Mutating the interface of a minibinder against a Pseudomonas DUF1652 protein

The starting design is an 86-residue helical minibinder that lies against a DUF1652 domain-containing protein from an unclassified Pseudomonas, mainly through its first helix.

Target sequence: MFLSALELRNIIESSFLPKRCQCTLSPELSMTVKVYADSQTDNLDLFVTGIDASGLNGCREINELVAQLRTRQHQPHPMDFQPQPRMSKAL

Starting binder sequence: SNEEEEDNLILYAYARLLRAKSEEERIEVFRRLFREVGKKKEVSEEVVRRFYNEFLKETGGKYRVSFDEFLSIMRPLVRIFKEELQ

Modelled complex:
Amino acid sequence: MFLSALELRNIIESSFLPKRCQCTLSPELSMTVKVYADSQTDNLDLFVTGIDASGLNGCREINELVAQLRTRQHQPHPMDFQPQPRMSKAL
Amino acid sequence: SNEEEEDNLILYAYARLLRAKSEEERIEVFRRLFREVGKKKEVSEEVVRRFYNEFLKETGGKYRVSFDEFLSIMRPLVRIFKEELQ
Repeated sequence: MFLSALELRNIIESSFLPKRCQCTLSPELSMTVKVYADSQTDNLDLFVTGIDASGLNGCREINELVAQLRTRQHQPHPMDFQPQPRMSKAL
Repeated sequence: SNEEEEDNLILYAYARLLRAKSEEERIEVFRRLFREVGKKKEVSEEVVRRFYNEFLKETGGKYRVSFDEFLSIMRPLVRIFKEELQ
């Protein structure tokens, strides 16, 4: 089974609840994620661009992405996504 | 692996849950998930509603939670469900 673009965006956006999150996806599968600091203003808590969404079809991949994004919260300026070394257990 | 397959089934259930517009539709998401993980054509309504209510208890009545929270709740529930099939 594969996730549609709409399903993938909904999953990513809901991963930051209760904060408002906007996730967009280009035709080239480049993803941008904005997480807003509060509901009353457009102040950002996170603004990451250039996420490669082409392999986000499973739980592991999505969990890894969300974990990396959470470590980058409180970075309101646009930043290109730089994947960290894999967080999976050795062996 | 079976665990990775189950996690993917939980992911797809989460996607369906986000789109559900009624309690009946949310229960149907759980019914489908438990049929899939149990590899059964049918699952008793009593079982489905019991696990749905356990999920709601864990979330304080909220059905829109983050995926990592959903996964952390649903992994044990799926395990318990599968043990009850034995």

On helix 1, binder L11 nestles among target I11, G58, C59 and I62, while binder Y12, Y14, A15 and L18 cover target M1, L3, E7, N10, I11 and S14. Binder D7, N8, F67 and L71 gather around target C59, and the loop residue S66 rests on target S15. Salt bridges join binder E4, R19 and D68 to target R60, E7 and R70, respectively.

All structures and outcomes here are computed, with the effect of each change deduced from a prediction of the complex rather than measured. Each step mutates the binder's parent sequence, meaning the best design so far.

Step 1. The predicted grip of the E4D/A15I/D68E variant on the target loosens greatly. Binder D4 and E68 keep their salt bridges, and I15 reaches target L3 as well as E7. However, binder Y12 loses target M1, and binder L18 loses target I11. The branched isoleucine may prop helix 1 away from the surface, although the acidic swaps could also contribute. The parent sequence stands.

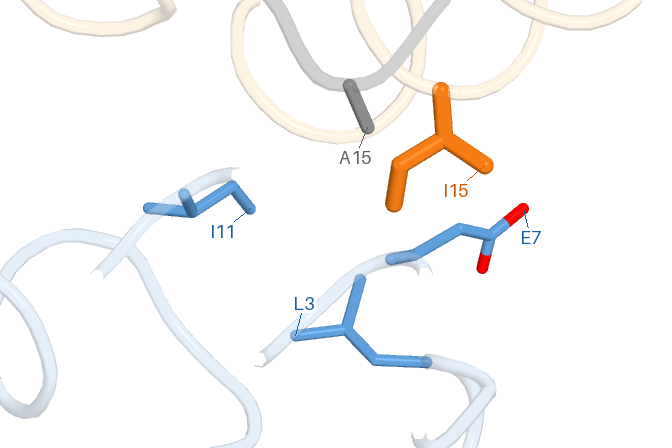
A15I beside target L3, E7 and I11, with the old side chain in gray, the new one in orange and target residues in blue. The close-ups each come from a single predicted structure, whose polar contacts are dashed; only those that persist from model to model count as bonds in the text.

Step 2. Following V65L/D68P/L71M, the target is predicted to be bound worse than by the parent sequence, which is kept. Binder position 65 only grazes the target with either side chain. Proline at 68 gives up the salt bridge to target R70, and M71 scarcely reaches target C59, which leucine lay against. Binder Y14 gains a hydrogen bond to target S14 as binder L18 loses that residue, and the gain apparently falls short of the losses.

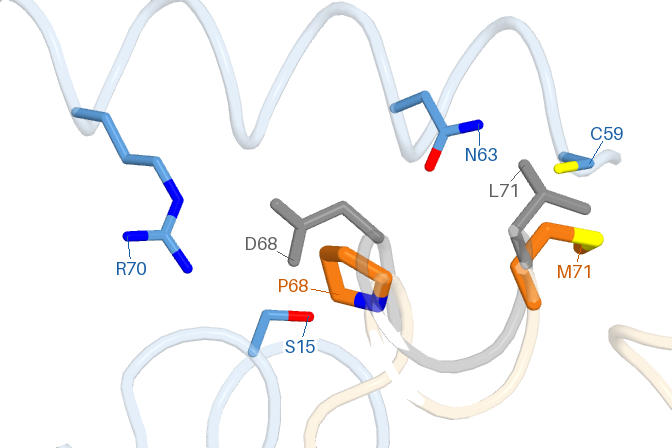
L71M and D68P, shown with target S15, C59, N63 and R70.

Step 3. As a result of L11H/D68E/L71K, predicted affinity decreases sharply, and the variant is discarded. It has no reliable placement on the target, so only the old contacts can guide interpretation. Both binder leucines touch target C59, and L11 also meets target I11 and I62. Polar histidine and charged lysine are probably poor partners for this largely nonpolar patch.

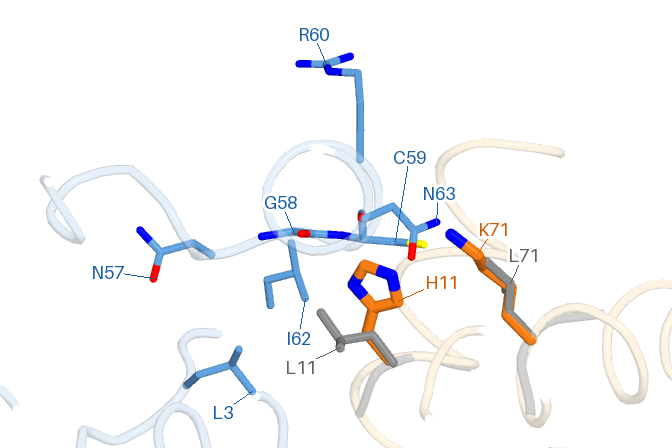
L11H and L71K laid onto the parent's pose, near target G58, C59, I62 and N63.

Step 4. Predicted affinity for the target following A15G/R16W, with the parent sequence as reference, decreases greatly. Glycine lacks the methyl group that rested on target E7, and it generally destabilizes helices. The large W16 merely brushes target M1 and E7. Binder L11 picks up target L3, but binder L18 and S66 slip from target S14 and S15, suggesting a shifted helix. Neither mutation is retained.

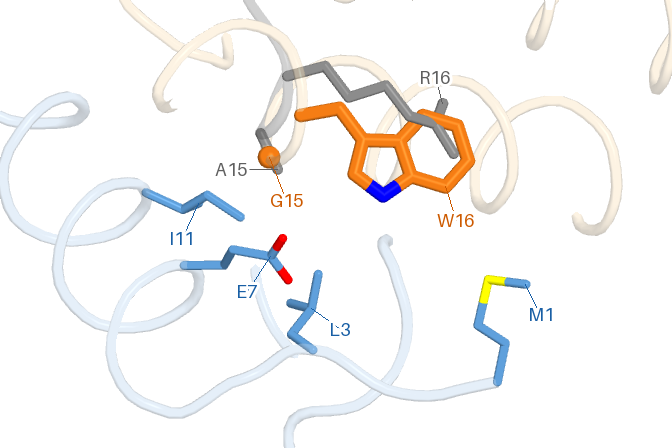
A15G and R16W, shown with target M1, L3, E7 and I11.

Step 5. The modelled grip of the L11Y/A15L/L71S variant loosens greatly, and it too is dropped. No dependable complex emerges. Tyrosine and leucine add bulk where binder L11 and A15 already meet the target, so crowding is a plausible cause. Serine at 71 also takes a nonpolar side chain away from target C59.

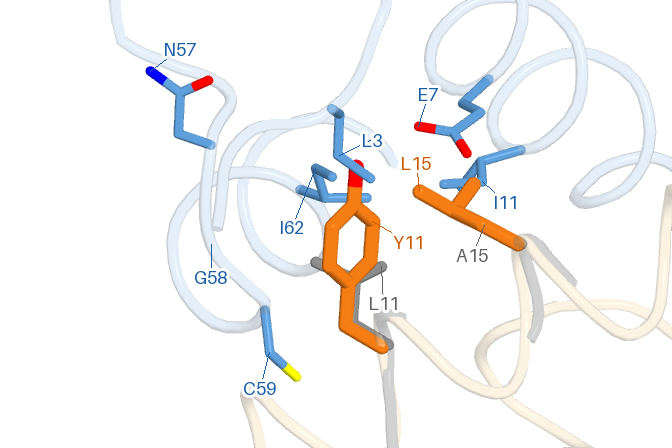
L11Y and A15L laid onto the parent's pose, near target L3, E7, I11, C59 and I62.

Step 6. Following N8H/L71H, the target is expected to be bound far worse than by the parent sequence, and the binder's position becomes uncertain. In the parent, binder N8 hydrogen bonds to the backbone of target C59. Such bonds demand the right distance and angle, which a histidine ring may not reproduce. L71H alters another contact with the same cysteine, so the effects cannot be separated. Both are rejected.

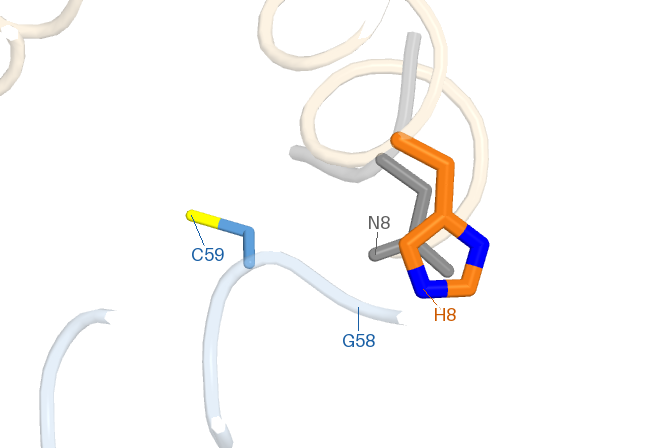
N8H beside target G58 and C59.

Step 7. As a result of D7F/R19Y/R64T, computed affinity falls steeply, with no trustworthy arrangement of the two chains. Phenylalanine puts a large ring where the short binder D7 touches target C59, and tyrosine cannot reproduce the salt bridge from binder R19 to target E7. Binder R64 is only marginally in contact, which makes the other mutations likelier causes. The parent sequence is unchanged.

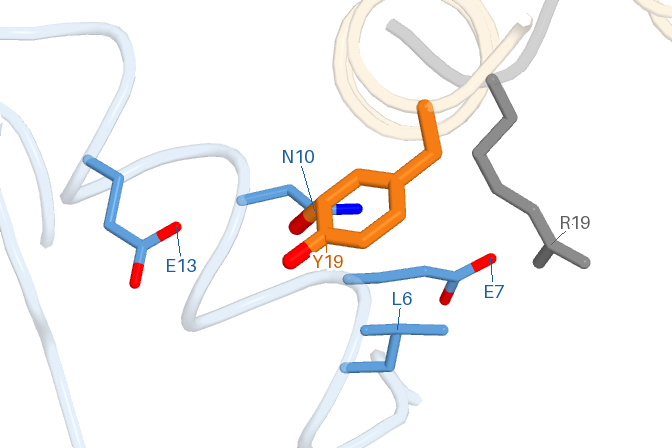
R19Y, shown with target L6, E7, N10 and E13.

Step 8. Relative to the parent sequence, predicted affinity following E4Y/R19F/F67W decreases, so the variant is set aside. Each ring finds a partner: Y4 lies against target R60, F19 against target L6 and E7, and W67 against target C59, with a hydrogen bond to target N63. Yet the salt bridges from binder positions 4 and 19 disappear, and binder L71 loses target C59. The added aromatic surface seems not to repay these losses.

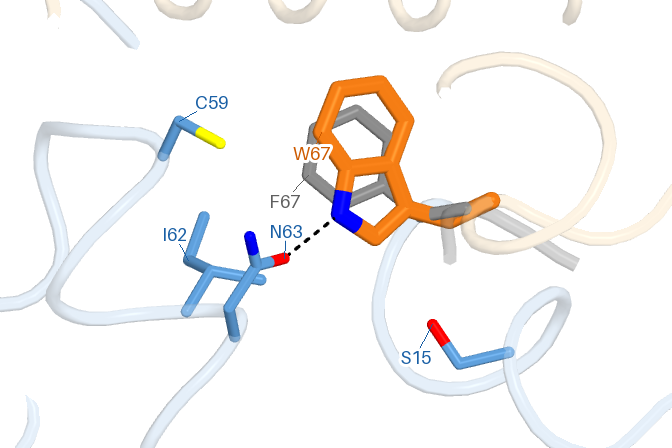
F67W, shown with target S15, C59, I62 and N63.

Step 9. The predicted grip of the L11D/R32Q/R64H variant loosens greatly, leaving no credible binding geometry. Binder R32 and R64 only skim the target, whereas L11 is central to the interface. Burying an aspartate between target I11 and I62 would strip water from its charge without supplying an opposite one, making L11D the likeliest cause. The parent sequence remains.

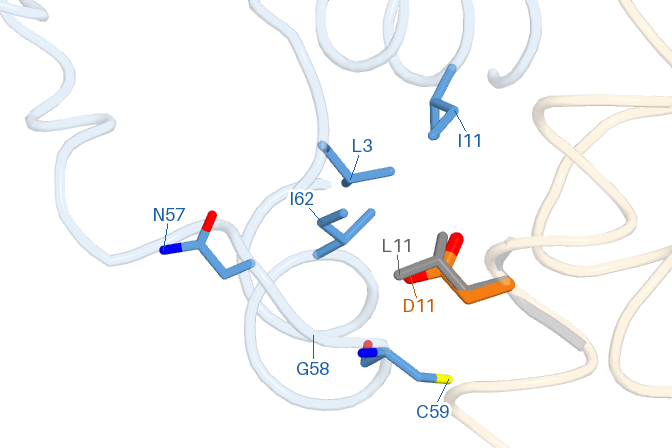
L11D laid onto the parent's pose, among target I11, G58, C59 and I62.

Step 10. Following Y14L/A15K/L71A, the target is predicted to be bound far worse than by the parent sequence, and the variant is abandoned. How it would sit is unresolved. It loses the ring against target I11 and shortens the side chain facing target C59. Lysine at 15 might seem a good partner for target E7, but a site that fits alanine may have no room for it.

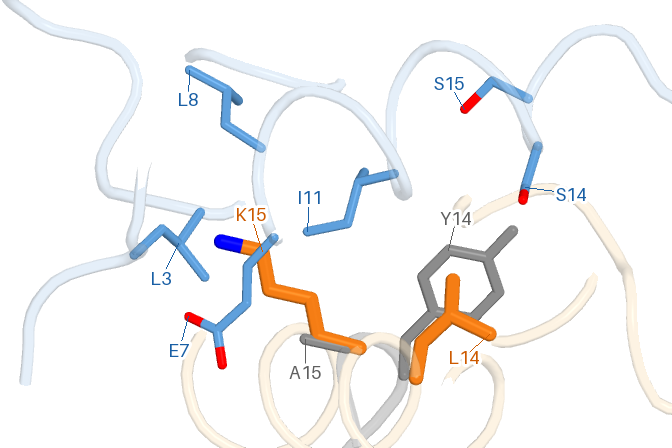
A15K and Y14L laid onto the parent's pose, near target E7, I11 and S14.

Step 11. As a result of Y14F/S66Q, predicted affinity increases. Binder F14 still rests on target I11, so that contact needs no hydroxyl. Q66 keeps serine's contact with target S15 and reaches farther, hydrogen bonding to target R70 and the backbone of target L17, although binder L18 loses target S14. The new bonds plausibly explain the gain, but neither mutation is tested alone. Both enter the parent sequence.

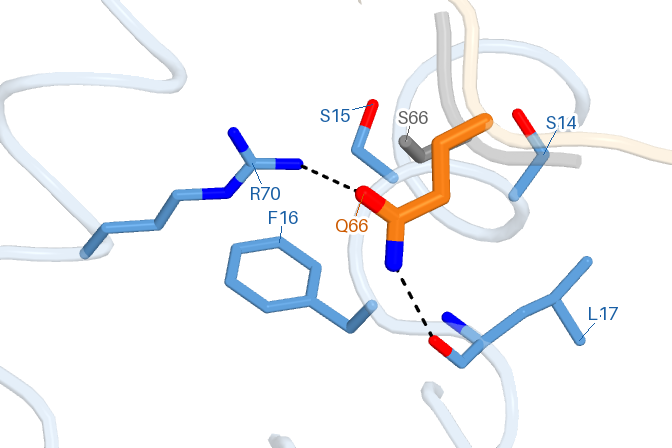
S66Q, shown with target S14, S15, L17 and R70.

Step 12. Predicted affinity following E4Q/L18V, measured against the new parent sequence in the model, decreases greatly. Neutral Q4 cannot form the salt bridge to target R60 and hardly contacts it. Valine, shorter than leucine and less suited to a helix, retains target N10 but no longer reaches target I11. Either loss could matter, and neither mutation is kept.

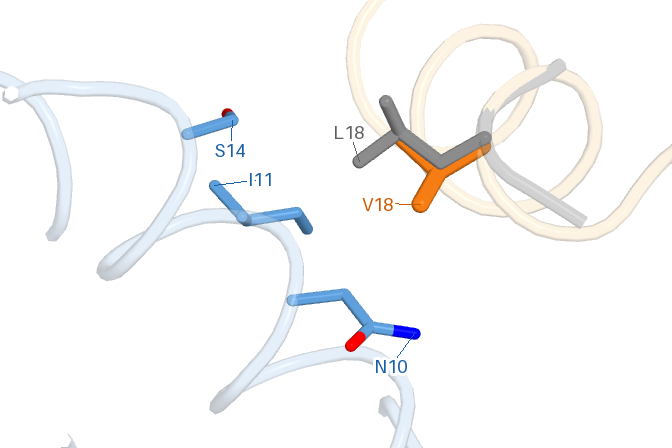
L18V beside target N10, I11 and S14.

Step 13. The expected grip of the E4Q/F67M/L71F variant loosens greatly, and no convincing complex forms in the prediction. The charge facing target R60 is again removed. Flexible methionine replaces the binder ring against target C59, while a new ring appears at 71, where the current parent only lightly touches target C59 and N63. Moving the aromatic bulk may spoil the fit there. The parent sequence stands.

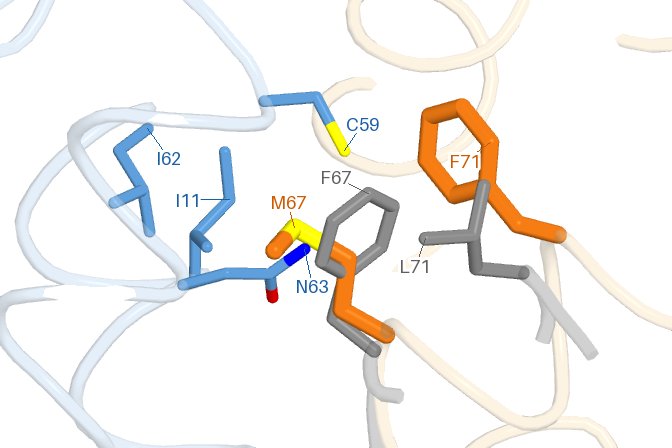
F67M and L71F, shown with target I11, C59, I62 and N63.

Step 14. Following Y12L/Q66S/L71G, modelled binding is far worse than with the parent sequence, and the binder cannot be placed with any certainty. In the parent, binder Y12 covers target L3 and hydrogen bonds to the backbone of target N57, a bond that leucine's side chain cannot make. Q66S removes the glutamine's hydrogen bonds, and glycine may weaken helix 4. Since the starting design accommodates S66, the other mutations probably contribute. None is adopted.

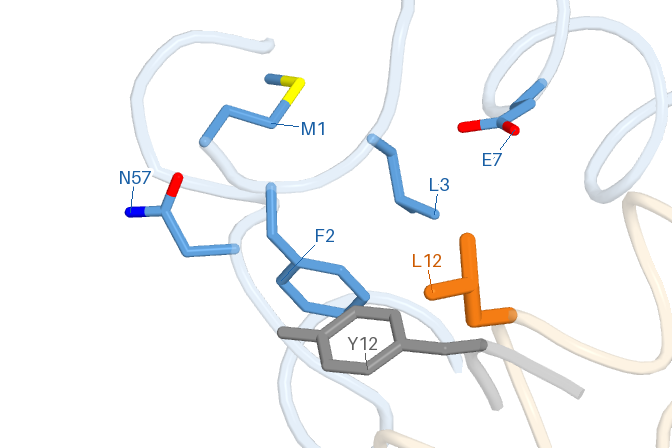
Y12L, shown with target M1, L3, E7 and N57.

Step 15. As a result of E4D/R19M/Q66N, predicted affinity drops sharply, and the parent sequence is retained. Binder D4 preserves the salt bridge to target R60, and M19 touches target L6 just as arginine does in this parent. The visible change is at 66, where asparagine, one methylene shorter than glutamine, loses the hydrogen bonds and only skirts target S14, S15 and L17. Poor fit there is a reasonable inference, though not an isolated one.

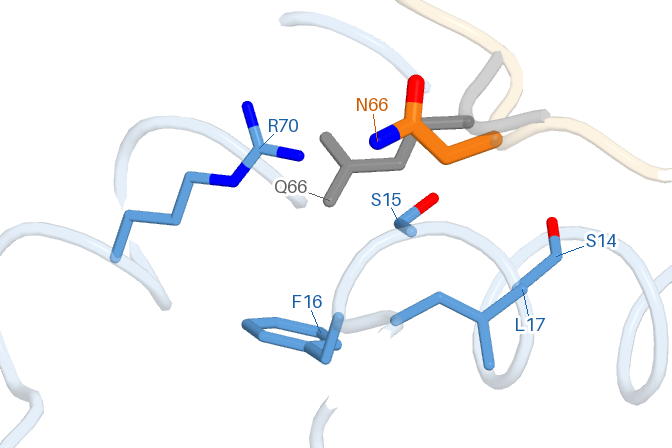
Q66N, shown with target S14, S15, L17 and R70.

Step 16. Predicted affinity following F14Y/Q66P/D68A, with the parent sequence as reference, increases. The restored Y14 stays against target I11. Proline gives up glutamine's hydrogen bonds but settles against target S15 and L17, and binder L18 regains target S14. A68 has no lasting target contact, so the salt bridge to target R70 is dispensable in this setting. Proline may help through its close fit and by stiffening the loop before helix 4. All three mutations are carried forward.

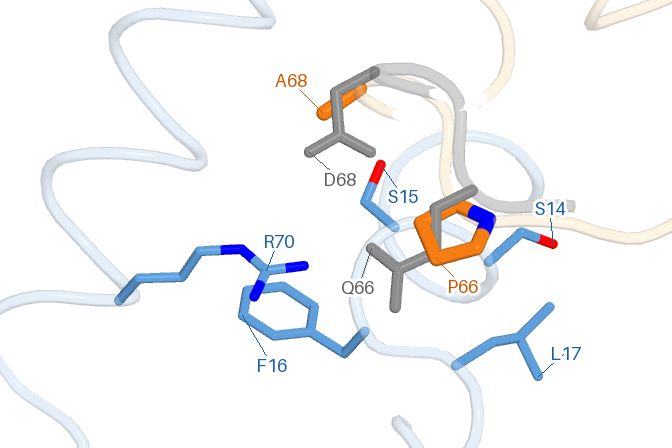
Q66P and D68A, shown with target S14, S15, L17 and R70.

Step 17. The predicted grip of the L9Y/K57R variant neither tightens nor loosens appreciably. Binder positions 9, in helix 1, and 57, in helix 3, make no persistent contact with the target before or after mutation, which is consistent with the lack of effect. The parent sequence is kept.

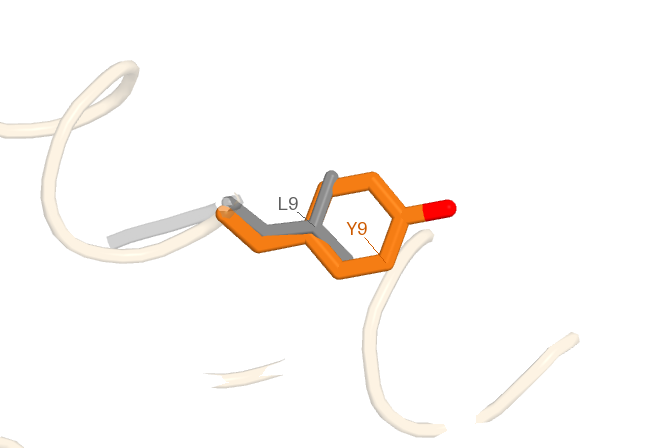
L9Y, with no target residue close enough to be drawn.

The best design overall comes from step 16. It differs from the start only by S66P/D68A, yet it is predicted to bind far better, through a confidently modelled interface.

Final binder sequence: SNEEEEDNLILYAYARLLRAKSEEERIEVFRRLFREVGKKKEVSEEVVRRFYNEFLKETGGKYRVPFAEFLSIMRPLVRIFKEELQ

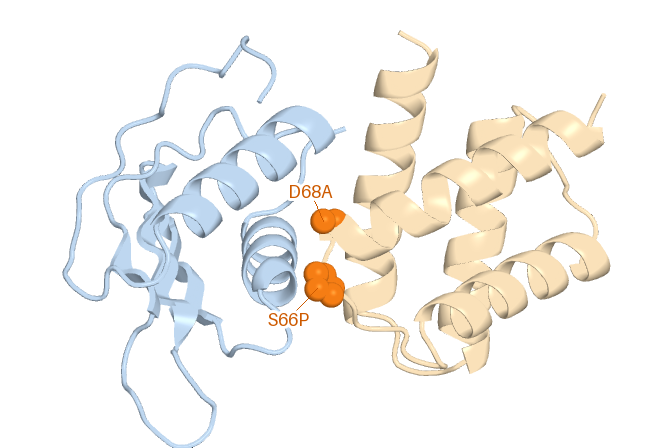
The final complex, with the target in pale blue, the binder in pale orange and side chains that differ from the start as orange spheres.

Because mutations were always combined, the preferences at single positions are inferences. The predictions favor a closely fitted helix 1, with leucine at binder 11 against target I11, G58, C59 and I62, a small alanine at 15, an aromatic ring at 14 and leucine at 18. They favor keeping binder N8 and Y12 for hydrogen bonds to the target backbone, glutamate at 4 opposite target R60, and binder D7, F67 and L71 around target C59. At binder 66 they favor a side chain that engages both target S15 and L17, with proline appearing in the best design and glutamine in the runner-up. Binder 68 needs no charge alongside that proline. They disfavor polar or bulky replacements at 11, glycine or larger residues at 15, and trading the salt bridge to target R60 for a neutral side chain.